Editing a nanobody against KhpA

The nanobody covers a mostly helical face of KhpA, an RNA-binding protein from Bacillaceae, where leucine, valine and alanine side chains lie among polar and charged ones. All structures and binding effects described here are computed predictions, not measurements.

Target sequence: MGQTIELVKTLVKALVEHPEEVHVTEQVQEREVRFRLTVHPEDIRHVIGRRGRTIQAIRTVVAAAMASPGMRIHLEVHQREGVEE

Starting nanobody: QVQLQESGGGLVQAGGSLRLSCATSTHLSKNYVVAWFRQAPGKEREFVAVLALKGDLTDYANSVKNRFTISRDNAKNTVYLQMNSLKPEDTAVYYCAALELGPKGPGGGPSLNWGQGTQVTVSS

Numbering runs sequentially along each chain, not by an antibody scheme, and every edit is to the binder. At the start, its framework residues Phe37 and Phe47 rest on target Ala65, and its CDR2 loop lies along the target helix bearing Leu7, Thr10 and Ala14. Its CDR3 loop covers the helix bearing Ala57, Thr60 and Val61. This design is the current lead until a mutant surpasses it.

The Lys54Arg mutant is predicted to bind the target better. In CDR2, the lysine grazes target Ala14 and Leu15, and the arginine grazes only Ala14, so local contacts do not explain the gain. Farther off, binder Leu101 now packs against target Leu11, which may contribute. This mutant becomes the current lead.

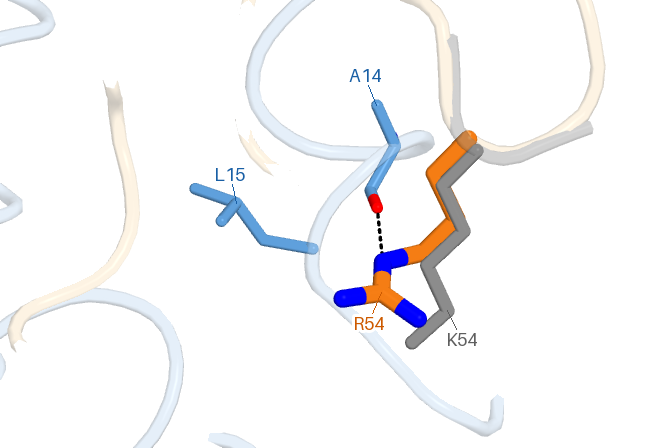
Lys54Arg beside target Ala14 and Leu15, with the old side chain in gray, the new one in orange and target residues in blue. In every panel, a dashed line is a polar contact in that particular model; the text follows the consensus of the predictions, so the two can differ.

Ser111Thr yields a binder expected to perform like the current lead. Both residues only brush target Thr60 from CDR3, so the extra methyl group seems to find little to do. The edit is not kept.

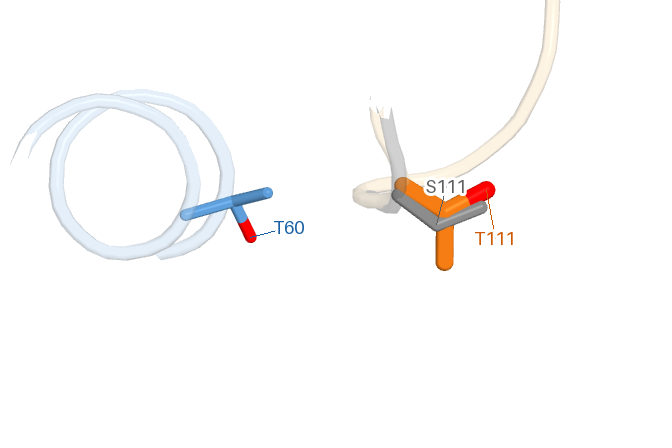
Ser111Thr beside target Thr60.

If Val50Ala and Thr58Ser are made together, the current lead is predicted to remain by far the better binder. In its CDR2, Val50 packs against target Leu7 and Thr58 lightly touches target Thr10. The mutant cannot be placed reliably on the target. Both edits trim a side chain and may loosen the fit, but their effects cannot be separated.

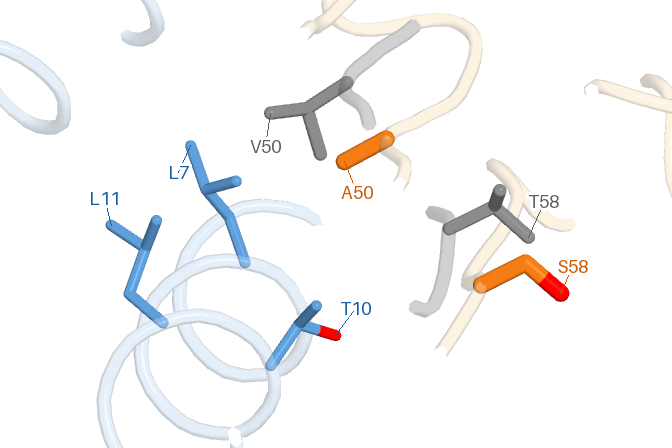
Val50Ala and Thr58Ser with target Leu7, Thr10 and Leu11.

Think of Leu57Arg with Asp59Pro as a large predicted downgrade to binding. Binder Leu57 lies against target Lys13 and Ala14, while Asp59 packs on target Glu6 and Thr10 and hydrogen-bonds to the backbone of Leu7. The mutant's position is uncertain. Arginine would bring positive charge near the target lysine, and proline lacks aspartate's polar side chain, so either could be responsible.

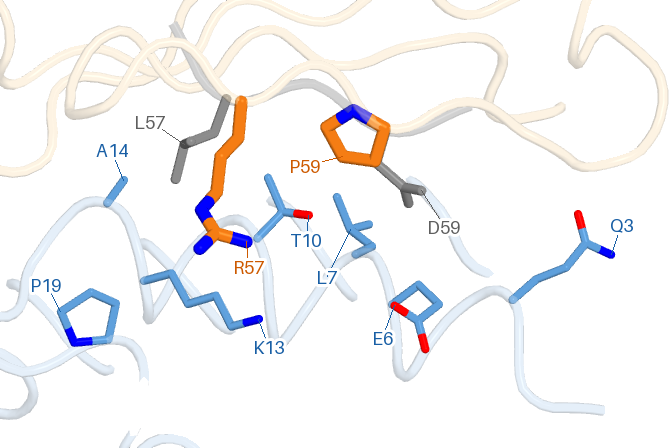
Leu57Arg and Asp59Pro laid onto the earlier pose, near target Glu6, Leu7, Thr10, Lys13 and Ala14.

The prediction for Gly108Pro is poorer binding. The CDR3 glycine skims target Arg53, whereas the proline makes no lasting contact. Binder Leu101 also leaves target Leu11, and binder Pro110 loses its backbone hydrogen bond to target Thr60. Proline restricts the backbone and may shift this loop out of position.

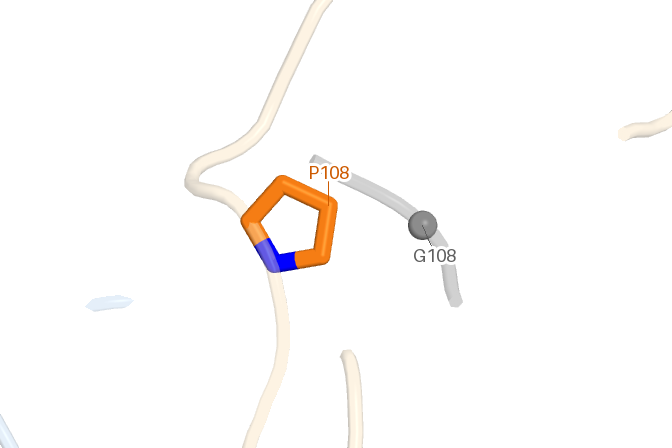
Gly108Pro, with the old binder laid onto the new pose and no target residue close enough to draw.

With Thr58Ala and Leu112Phe installed, the binder is expected to be far inferior. The alanine gives up threonine's light touch on target Thr10. In CDR3, Leu112 brushes target Thr60, Val61 and Ala64, while the larger phenylalanine packs on Ala64. Binder Phe37, Phe47 and Leu57 lose their contacts with target Ala64, Ala65 and Ala14, respectively. Binder Val50 and Asp59 form new contacts with target Thr10, but Asp59 also lies close to the like-charged target Glu6. The pair seems to unseat the interface more broadly.

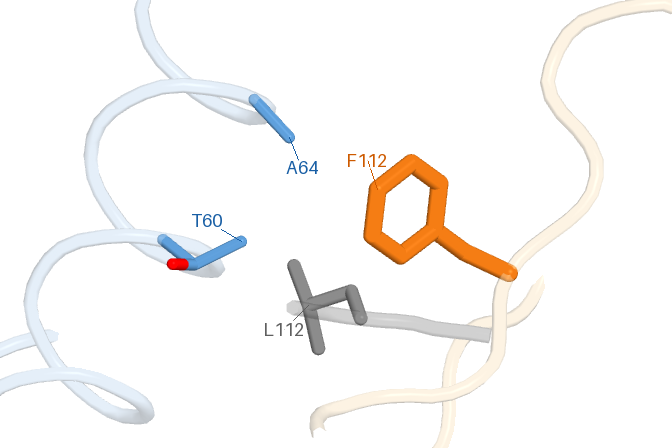
Leu112Phe near target Thr60 and Ala64, with the old binder laid onto the new pose.

The mutant carrying Arg54Trp and Asp59Asn is predicted to bind much worse. Tryptophan packs on target Ala14, Leu15 and Val16, where arginine only grazes Ala14. Asparagine stays against target Thr10, but its hydrogen bond goes to the backbone of Glu6 instead of Leu7. Broader packing by one residue does not guarantee a better design.

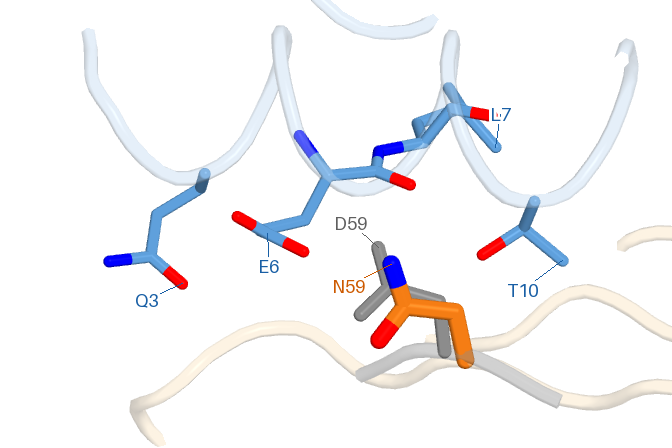
Asp59Asn with target Gln3, Glu6, Leu7 and Thr10.

Assessed alone, Thr58Ile is expected to underperform the current lead by a wide margin. No dependable binding geometry emerges, and threonine's faint contact with target Thr10 hardly accounts for that. Serine and alanine here also appear in poor mutants, though alongside other edits, so threonine's shape and hydroxyl may together support CDR2.

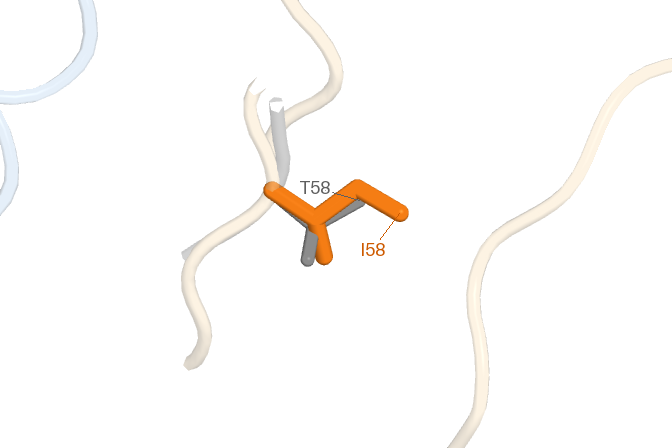
Thr58Ile laid onto the earlier pose, with no target residue close enough to draw.

If Val33Ile and Leu101Gln go in, the current lead is predicted to stay far ahead. Its Val33, in CDR1, packs on target Leu11. Its Leu101 nestles among target Leu11, Leu15, Ala57 and Ile58, with a backbone hydrogen bond to Thr54. How the mutant would sit is unclear. A polar amide probably suits this hydrophobic patch poorly, although the larger isoleucine could also crowd it.

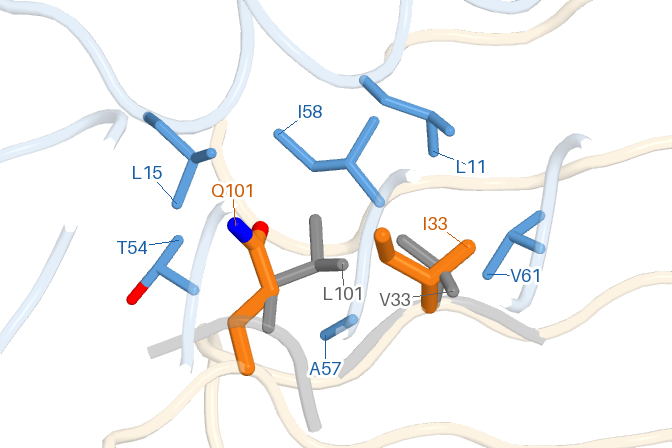
Leu101Gln and Val33Ile laid onto the earlier pose, near target Leu11, Leu15, Ala57 and Ile58.

Arg54Trp on its own amounts to a large downgrade in predicted binding. Arginine's light contact with target Ala14 gives way to a complex that cannot be modelled with confidence. Tryptophan is thus enough to cause a loss without Asp59Asn, perhaps because this site prefers a flexible, charged side chain to a bulky ring.

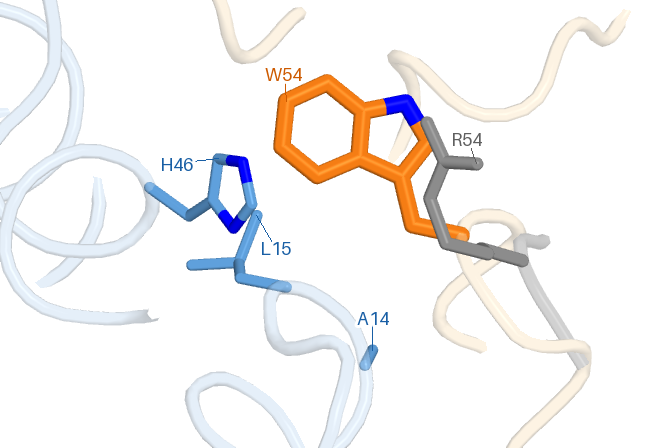
Arg54Trp with target Ala14, Leu15 and His46.

For Arg54Leu with Leu101Phe, the computed verdict is much poorer binding. The mutant has no well-defined placement. Leucine removes the charge beside target Ala14, and phenylalanine may be too large for the patch around target Leu11, Leu15 and Ile58. Neither edit can be singled out.

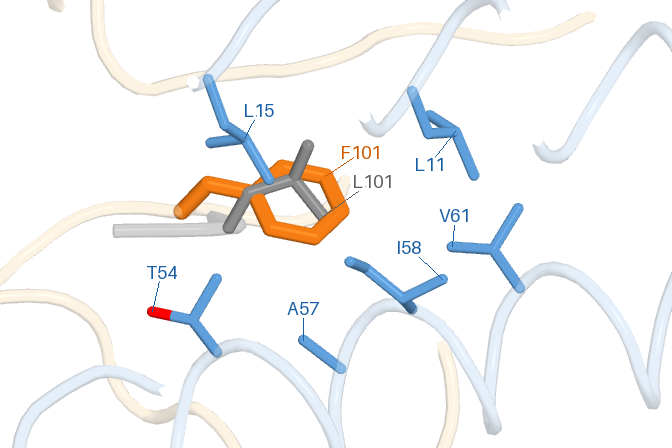
Leu101Phe with target Leu11, Leu15, Thr54, Ala57, Ile58 and Val61.

With Pro103Ala in place, the binder is predicted to be greatly inferior. The CDR3 proline barely reaches target Thr54, and alanine keeps no stable contact. Nearby, binder Leu101 loses its packing on target Leu11 and Ile58 and its backbone hydrogen bond to Thr54. The proline ring probably holds the loop in a shape that presents Leu101.

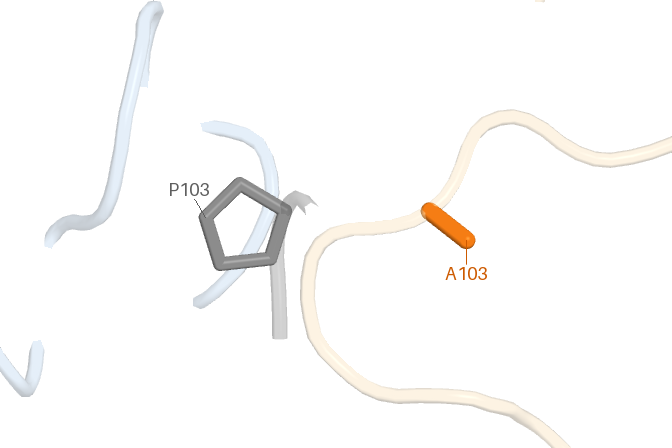
Pro103Ala, with the old binder laid onto the new pose and no target residue close enough to draw.

The mutant combining Leu57Gln and Leu99Pro is predicted to bind far worse. Binder Leu57 covers target Lys13 and Ala14, and Leu99 in CDR3 covers target Ala57, Thr60 and Val61. The mutant's arrangement on the target is unresolved. Both edits remove a packing leucine, and proline may also distort CDR3, but the blame cannot be divided.

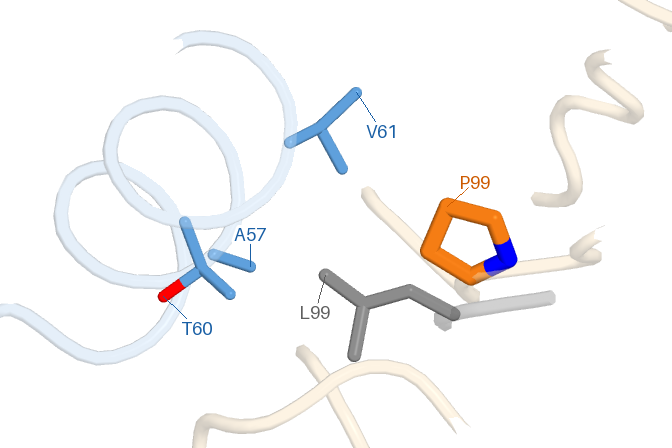
Leu99Pro with target Ala57, Thr60 and Val61.

Gly105Asp and Gly109His together give a binder expected to outperform the current lead. Position 105 has no steady contact before or after, and position 109 trades a light touch on target Arg53 for one on Gln56. Between them, binder Pro106 now packs on target Arg53 and hydrogen-bonds to it through its backbone, although Leu101 loses target Leu11. Replacing the glycines may settle CDR3 against Arg53. Both edits are carried forward in the new current lead.

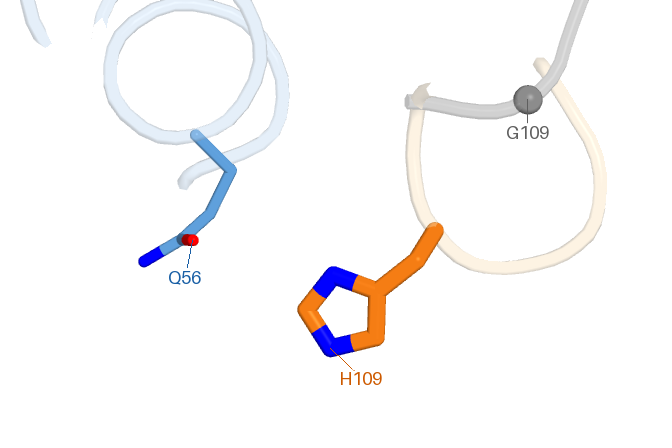
Gly109His near target Gln56, with the old binder laid onto the new pose.

If Gly108Pro is made in this altered loop, the mutant is predicted to match the current lead. Proline now packs on target Arg53, which glycine only skims. Binder Asp105 also packs on Arg53, Leu101 regains target Leu11, and Arg54 hydrogen-bonds to the backbone of target Ala14, but Pro106 loses its hydrogen bond to Arg53. The changes may offset one another, and the edit is not kept. Its different outcome here suggests that its effect depends on its neighbors.

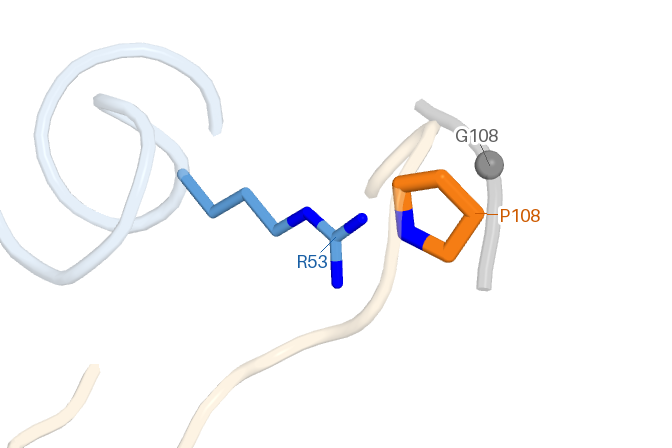
Gly108Pro beside target Arg53.

Think of Gly55Lys with Gly102Val as a predicted upgrade to binding. In CDR2, Gly55 has no steady contact, whereas lysine packs on target Ala14 and hydrogen-bonds to the backbone of Lys13 and Val16. In CDR3, valine keeps glycine's light touch on target Thr54 and also brushes Leu15. Lysine suits the exposed carbonyls typical of a helix end and is the likelier contributor, though neither edit is tested alone. Both are kept.

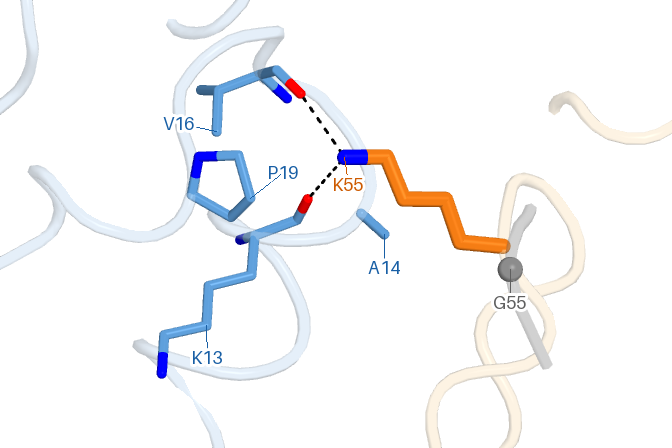
Gly55Lys with target Lys13, Ala14, Val16 and Pro19.

This last mutant is the best design overall. It carries Lys54Arg, Gly55Lys, Gly102Val, Gly105Asp and Gly109His, has a confidently modelled interface, and is predicted to bind far better than the starting nanobody.

Final nanobody: QVQLQESGGGLVQAGGSLRLSCATSTHLSKNYVVAWFRQAPGKEREFVAVLALRKDLTDYANSVKNRFTISRDNAKNTVYLQMNSLKPEDTAVYYCAALELVPKDPGGHPSLNWGQGTQVTVSS

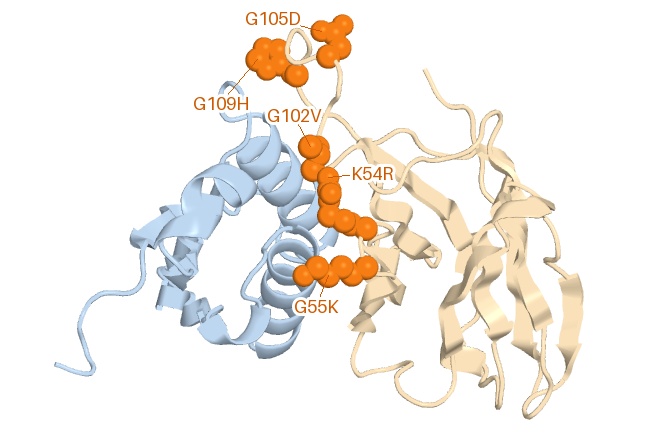
The final complex, with the target in pale blue, the binder in pale orange and side chains that differ from the start as orange spheres.

Against this face of KhpA, the predictions favor hydrophobic side chains at the center: binder Phe37, Phe47 and Val50 over target Ala64, Ala65 and Leu7, and leucines at binder positions 57, 99 and 101 over target Ala14, Val61 and Leu15. At the rim, they favor long, positively charged residues at binder positions 54 and 55 near target Ala14, and retaining Asp59 beside target Leu7 and Thr10. They also favor a CDR3 whose Pro106 and Pro110 lie against target Arg53. They argue against tryptophan at binder position 54, isoleucine at 58 and alanine at 103, even though the residues replaced scarcely touch the target. Less certainly, because the evidence comes from paired edits, they discourage polar, aromatic or proline replacements for the interface leucines.